# Design review: a minibinder for an Ig-like domain of obscurin-like protein 1

The starting design is a 68-residue minibinder that lays its first strand along a sheet edge of its target, an Ig-like domain of human obscurin-like protein 1. Every structure and every verdict on binding here is computed, not measured.

Target sequence: LALETTPSPLCVAPGEPVVLSCELSRAGAPVVWSHNGRPVQEGEGLELHAEGPRRVLCIQAAGPAHAGLYTCQSGAAPGAPSLSFTVQ

Starting design: GSVTFKEIKEAADRIREIRRRELPDADPDDHIGTAFAGRDKDGNPRFQFDTPNRDENGNERFQYLVLN

In silico complex, binder last:
């Protein structure tokens, strides 16, 4: 079984929206979004939403500062389930 | 154009069905991730979704879902 490299990045034109969604197996579970290893904060064109089992990170207009690795992790413990998105 | 929560829900439902058919051994408790990838000419939203899939050469590829 061959292990492949990291996933291909999502390419976003400047000024276009970035919408990342993580649907959890259990509704109501808390989620921590991270960007390049740092907790994401809502503000100025970046919003975090919860809808049922879904946790959504929305960036209204992409800029260079939004590039990088986003992680949606269900729990604070090491090894907690997570999903990752690479944005360019 | 942006995308609505209704469209995100519909995409997640469709992706879960695809995973059930194509990856029957996958953990049913896995999270589902989507990234909005714009709209086509008819206004249908496109979503990139993965866990990684490999082609016959072992290269990672993403799949797209178009809601229509």
């Amino acid at each position: 079984l061959a292990l492949e490299t990291t996933p291909s990045p999502l390419c976003v034109a400047p000024g276009e929206p970035v919408v990342l969604s993580c649907e959890l197996s259990r509704a109501g579970a808390p989620v921590v979004w991270s960007h390049n290893g740092r907790p994401v904060q809502e503000g100025e064109g970046l919003e975090l939403h919860a809808e049922g089992p879904r946790r959504v990170l929305c960036i209204q207009a992409a800029g260079p500062a939004h590039a990088g690795l986003y992680t949606c992790q269900s729990g604070a413990a090491p090894g907690a389930p997570s999903l990752s998105f690479t944005v360019q | 154009g942006s995308v609505t929560f209704k469209e995100i829900k519909e995409a997640a439902d469709r992706i879960r069905e695809i995973r059930r058919r194509e990856l029957p051994d996958a953990d049913p408790d896995d999270h589902i991730g989507t990234a909005f990838a714009g709209r086509d000419k008819d206004g249908n939203p496109r979503f990139q979704f993965d866990t990684p899939n490999r082609d016959e050469n072992g290269n990672e590829r993403f799949q797209y879902l178009v809601l229509n």

Binder residues I32, T34 and F36 form backbone hydrogen bonds with target E23, S21 and V19. From the binder's helix, F5 rests against target H49, E51 and V56, I8 against V56 and K9 against R54, while R16 forms a salt bridge with E23. In the loop before the strand, binder H31 sits among target C22, L24, P81 and L83 and hydrogen-bonds to S74.

Edits always name binder residues. Each mutant is made from, and compared with, the parent, meaning the best design so far.

## The paired strand and its neighbours

The first mutant, D29Y, F36L, R54E and F62V, is predicted to bind about as well as the parent. Binder L36 keeps both the backbone bond and the side-chain contact with target V19, suggesting that a ring is not essential there. Binder Y29 trades a hydrogen bond to target S25 for contact with R26, V62 still meets target S8, and E54 stays off the interface. The parent stands.

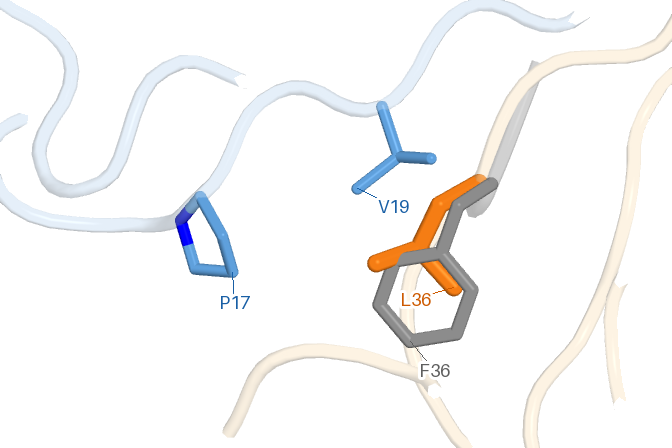
F36L beside target P17 and V19, with the old side chain in gray, the new one in orange and target residues in blue. In every panel, a dashed line is a polar contact in that particular model; the text counts only contacts that most of the models share.

With I8M, K9A and D29L, predicted binding is far worse. In the parent these positions engage target V56, R54 and S25, respectively. The mutant cannot be placed reliably on the target, so the loss cannot be traced to a particular contact.

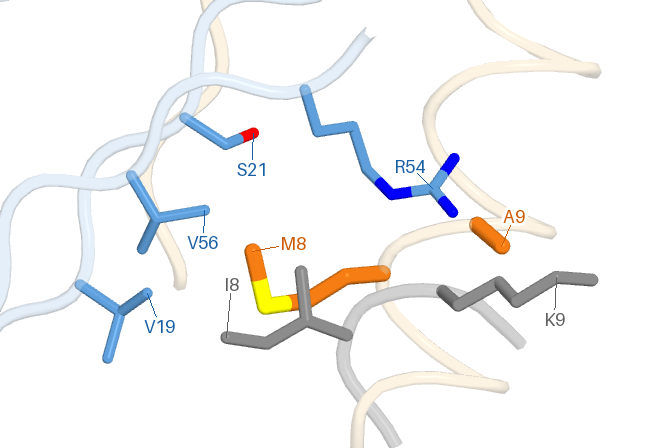
I8M and K9A with target V19, S21, R54 and V56.

D29H, I32N, G33W and F36W together are also predicted to bind far worse, and yield no dependable complex. Binder G33 lies close to target S21, L83 and F85, between residues that pair with the target backbone. Tryptophan might crowd that pairing, though the other edits could equally be responsible.

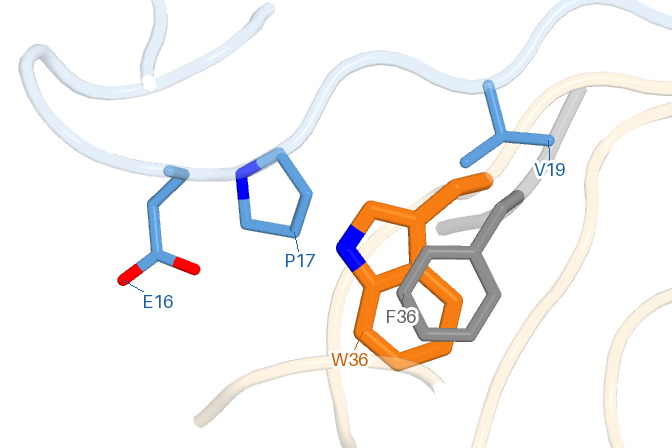
F36W with target E16, P17 and V19.

E60I and F62Q leave the prediction essentially unchanged and are not kept. Binder Q62 lies against target S8 as the phenylalanine does, and position 60 goes from grazing target P7 to grazing T5 and T6. This small, polar serine seems not to need an aromatic partner.

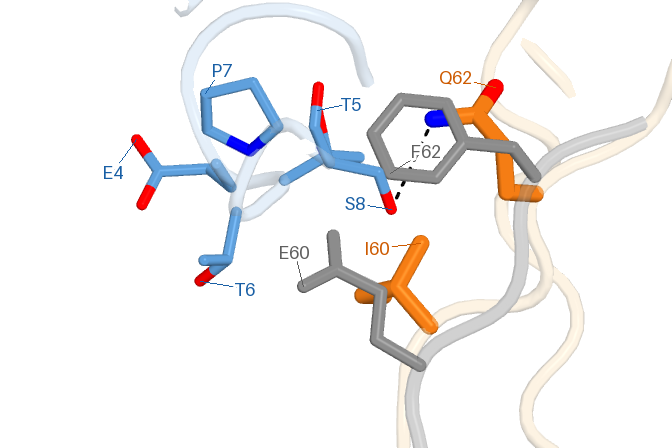
F62Q and E60I beside target E4, T5, T6, P7 and S8.

The mutant carrying A12T and H31P is predicted to bind better. Binder T12 makes real contact with target E23, which alanine hardly reaches. Binder P31 stays against target P81 and L83 but gives up the histidine's other contacts, and D29 now touches target S25 without the backbone hydrogen bond. Threonine may fill a gap and proline may stiffen the turn into the strand, but their effects are not separated. Both enter the parent.

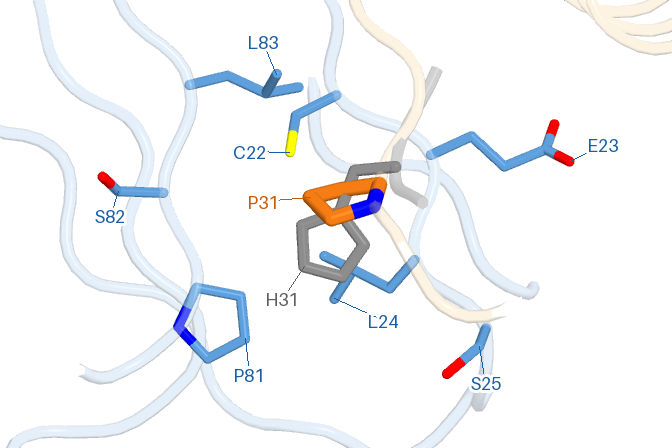
H31P among target C22, E23, L24, S25, P81, S82 and L83.

## The third strand and the target's N-terminus

Q63Y with L65D makes no appreciable difference to predicted binding. Both new side chains only skim the target's first few residues. Elsewhere, binder A35, Q48 and D50 pick up target F85, L10 and L83, while F36 loses its packing on target V19. Neither edit is carried forward.

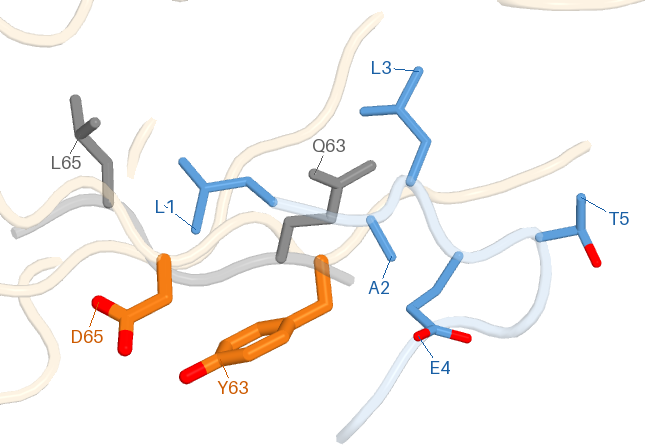
Q63Y and L65D near target L1, A2, L3, E4 and T5.

## The helix and the entry to the first strand

Predicted binding falls sharply with K9D, T12R, P31K and T34M, and no reliable pose emerges. The parent uses these positions to contact target R54, E23, P81 and L83, and S21. A flexible, charged lysine may be a poor substitute for proline against nonpolar P81 and L83, and methionine cannot reproduce the threonine's side-chain hydrogen bond to S21.

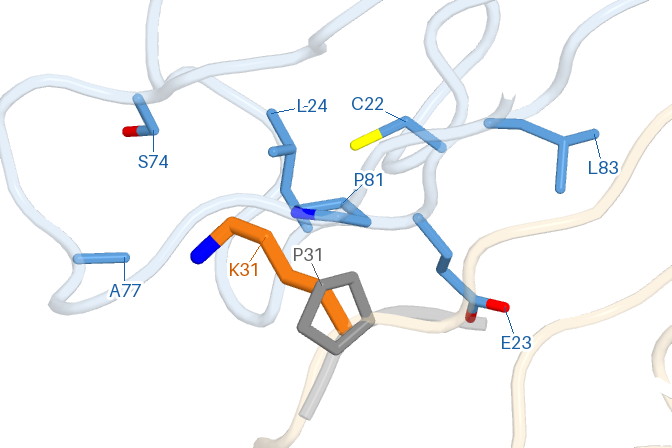
P31K with target C22, E23, L24, S74, A77, P81 and L83.

The combination F5L, K9R, I32F and F62D is predicted to bind far worse, with its placement unresolved. It shrinks the side chain covering target H49, E51 and V56 and enlarges the one whose backbone pairs with target E23. Either change could disturb the fit, but no modelled contact settles the matter.

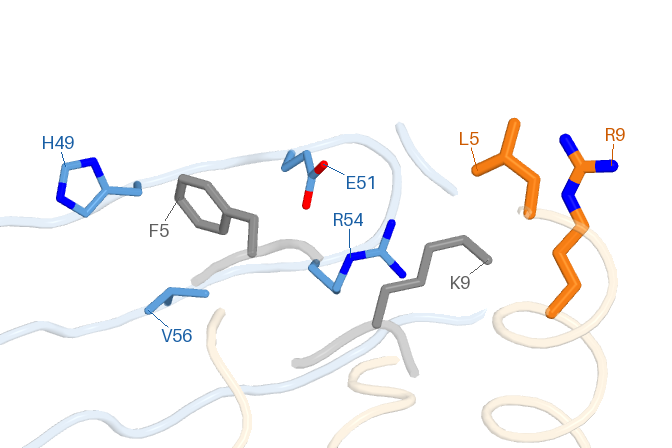
F5L and K9R, laid onto the parent's pose, with target H49, E51, R54 and V56.

I8N, R14Q, I18M and I32K likewise give a far worse prediction and no trustworthy pose. Binder R14 and I18 have no lasting target contact in the parent, whereas I8 meets target V56 and I32 pairs with target E23. Making both isoleucines polar plausibly weakens the interface or the binder's own fold.

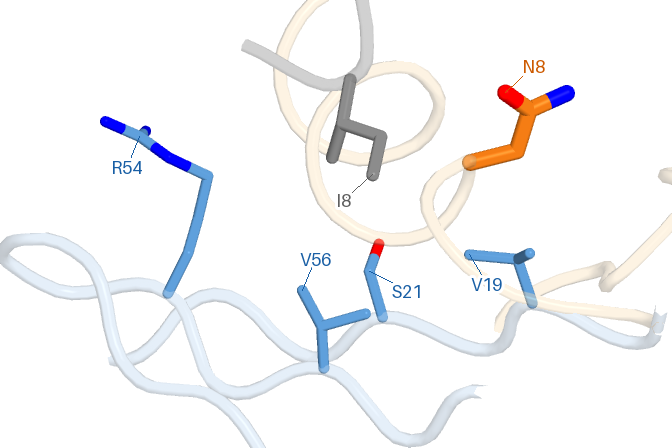
I8N, superposed on the parent's pose, with target V19, S21, R54 and V56.

The mutant with I8L, P31Y and F36A is predicted to bind far worse. The binder shifts: position 8 moves from target V56 to V19, and position 31 from target P81 and L83 to C22 and L24. Binder A36 keeps its backbone bond to target V19, but neither it nor V3 packs there any longer. New contacts around target L10, C11 and V12 apparently fail to compensate.

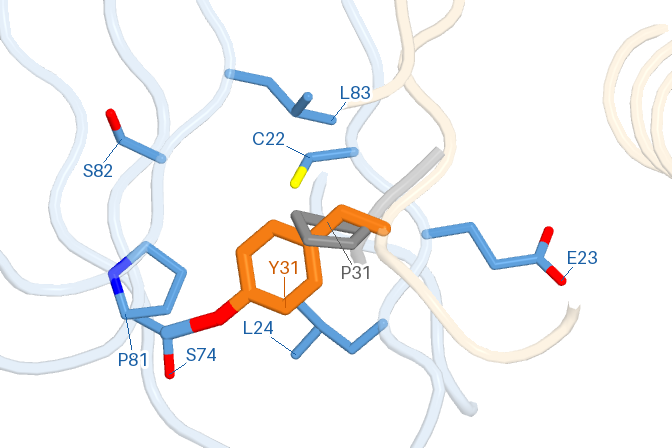
P31Y with target C22, E23, L24, S74, P81, S82 and L83.

## The loops at the rim

G1S, D30R and N53L produce a mutant predicted to bind far better, and it becomes the parent. The edited residues do little directly: S1 brushes target P17, R30 brushes target P78, A80 and P81, and L53 has no steady contact. Their neighbours engage instead, binder S2 with target P17 and binder D27 and D29 with target P78. Meanwhile binder I8 and P31 ease off target V56 and L83. Arginine may settle an otherwise acidic binder loop, but the contacts only partly explain so large a gain.

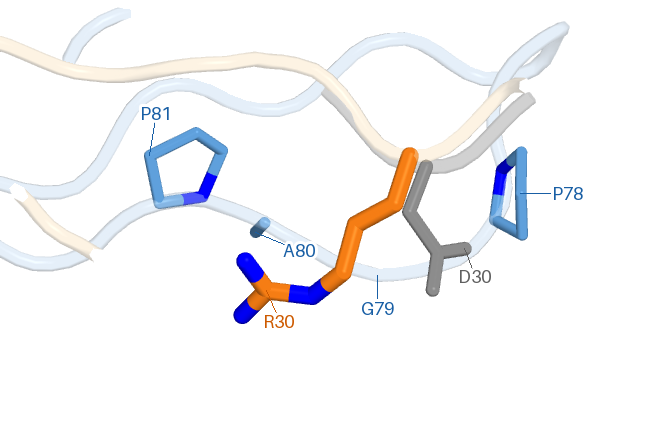
D30R beside target P78, G79, A80 and P81.

Against this parent, F36I, F49D and F62L are predicted to bind far worse. Binder I36 preserves the contacts with target V19, but D49 loses target L3, and position 62 leaves its backbone bond with target T6 to lie on L83. The pose shifts, parting binder S2 and D27 from target P17 and P78. Replacing an aromatic strand residue with a charge is a plausible cause, though untested alone.

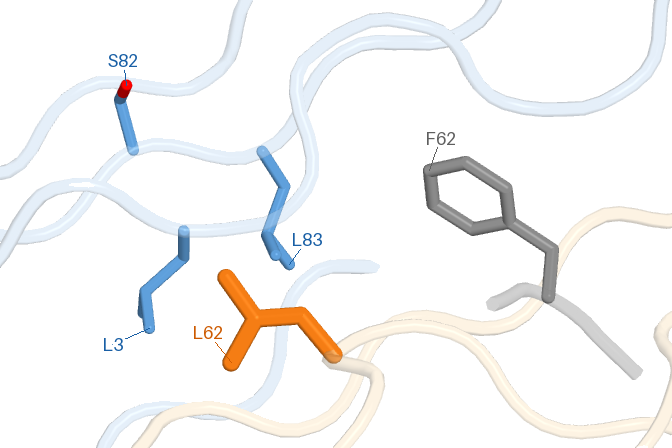
F62L with target L3, S82 and L83, the parent laid onto the mutant's pose.

## Side chains along the shared sheet

F5N, T34L and A35V come out about level with the parent in predicted binding and are not retained. Binder V35 reaches target L10, L20 and L83, and L34 adds packing on target S21. Binder N5 exchanges the ring's contact with target E51 and V56 for a hydrogen bond to E51, and K9 loses target R54. Gains on the strand may offset losses on the helix.

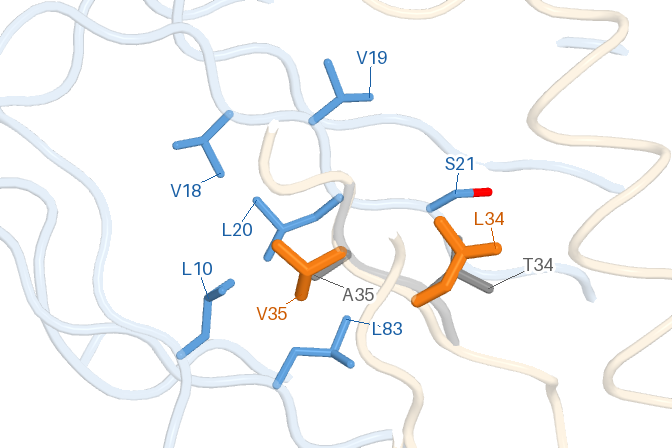
A35V and T34L with target L10, V18, V19, L20, S21 and L83.

T34M with V66Y is predicted to bind worse. Both add contacts: M34 lies against target S21, while Y66 packs and hydrogen-bonds with target A2 and E4. However, binder D27 and D29 release target P78, and P31 releases target A77. The hold on that target loop may be worth more than the additions.

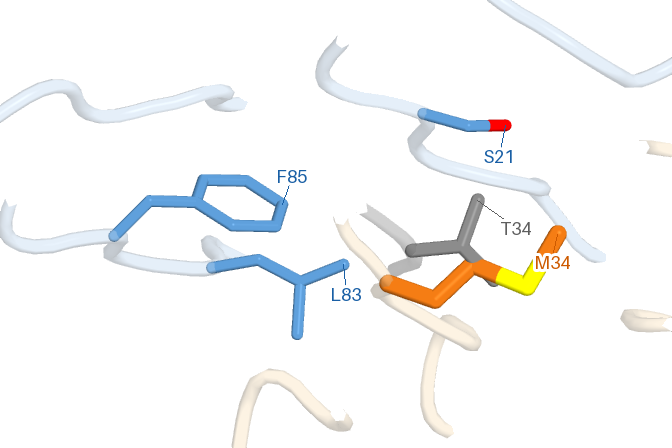
T34M with target S21, L83 and F85.

With F5Y, A37L, F49Y and V66T, the design is predicted to bind better, and all four edits join the parent. Where alanine touches only target L10, binder L37 fills a hydrophobic patch of L10, V12, V18 and F85. That is the likeliest source of the gain, although no mutant isolates it. Binder Y5 keeps target E51 and V56, while Y49 and T66 withdraw from the target's N-terminus. Binder Q48 gains a hydrogen bond to the backbone of target S84.

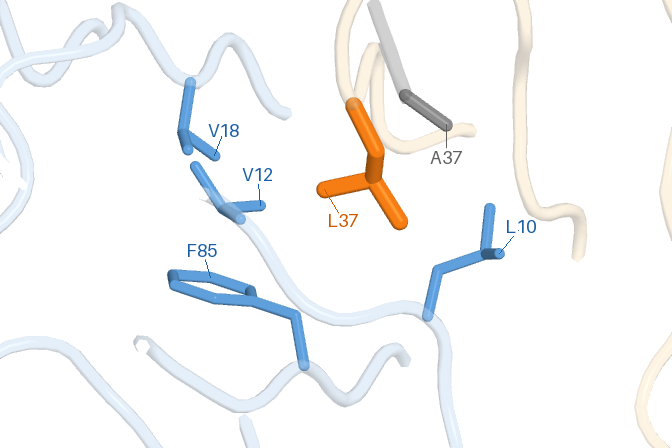
A37L with target L10, V12, V18 and F85.

## The helix face and the flanking loops

S1E, I8Y, D27L and R30H make predicted binding far worse and leave no credible pose. In the parent, binder I8 only grazes target V19, S21 and R54, yet there may be no room for tyrosine. The other edits alter the rim near target P17 and P78, so the cause stays open.

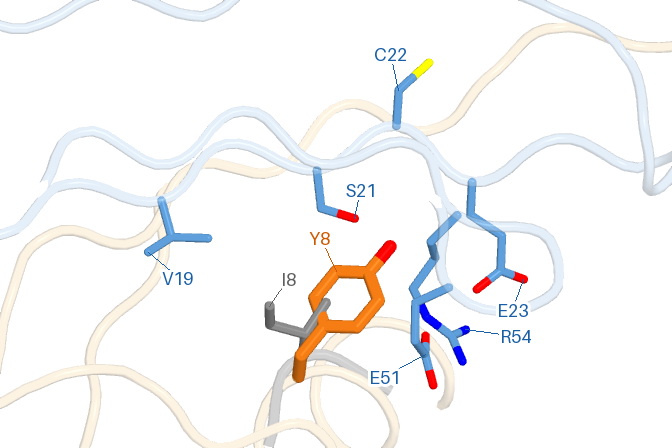
I8Y, laid onto the parent's pose, with target V19, S21, C22, E23, E51 and R54.

The mutant bearing D29F, F62V and Y64T is predicted to bind worse. Binder D29 hydrogen-bonds to target S25, forms a salt bridge with R26 and touches P78; phenylalanine keeps none of this. Binder T64 loses target L10, and position 62 slides from target P9 to S8 as the pose shifts. Since the first mutant tolerates D29Y and F62V, any need for aspartate probably depends on the surrounding loop, and Y64T may also contribute.

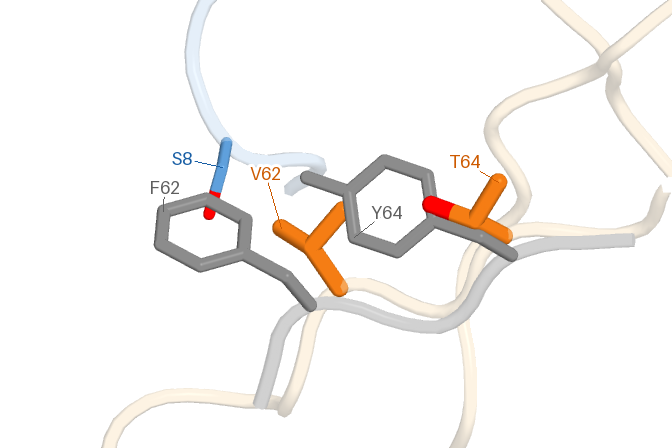
F62V and Y64T with target S8, the parent laid onto the mutant's pose.

## The whole interface

The best design carries G1S, F5Y, A12T, D30R, H31P, A37L, F49Y, N53L and V66T, and is predicted to bind far better than the start.

Final design: SSVTYKEIKEATDRIREIRRRELPDADPDRPIGTAFLGRDKDGNPRFQYDTPLRDENGNERFQYLTLN

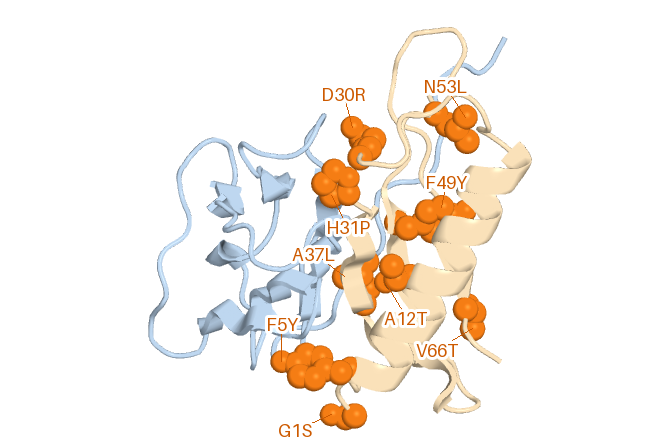
The final complex, with the target in pale blue, the binder in pale orange and side chains that differ from the start as orange spheres.

The predictions favor a binder strand whose positions 32, 34 and 36 pair with the backbone of target E23, S21 and V19. Along it, they favor a sizeable nonpolar side chain at 36 over target V19 and leucine at 37 in the patch of target L10, V12, V18 and F85. Binder Y64 helps cover target L10, while Q48 and D50 hydrogen-bond to the backbone of target S84 and S82.

On the helix, the favored design sets an aromatic residue at 5 against target E51 and V56, although asparagine is tolerated in one combination, with T12 and R16 facing target E23. In the binder loop, it has proline at 31 against target C22, L24, A77 and P81, arginine at 30, and aspartates at 27 and 29 beside target P78.

The predictions argue against replacing binder I8 or I32, putting bulk at 33 or charge at 31 or 49, and trimming 36 to alanine, though each warning comes from mutants with several edits. Extra contact with the target's N-terminus brings no predicted benefit; the stronger predictions go with covering the hydrophobic patch while keeping hold of the loop around target P78.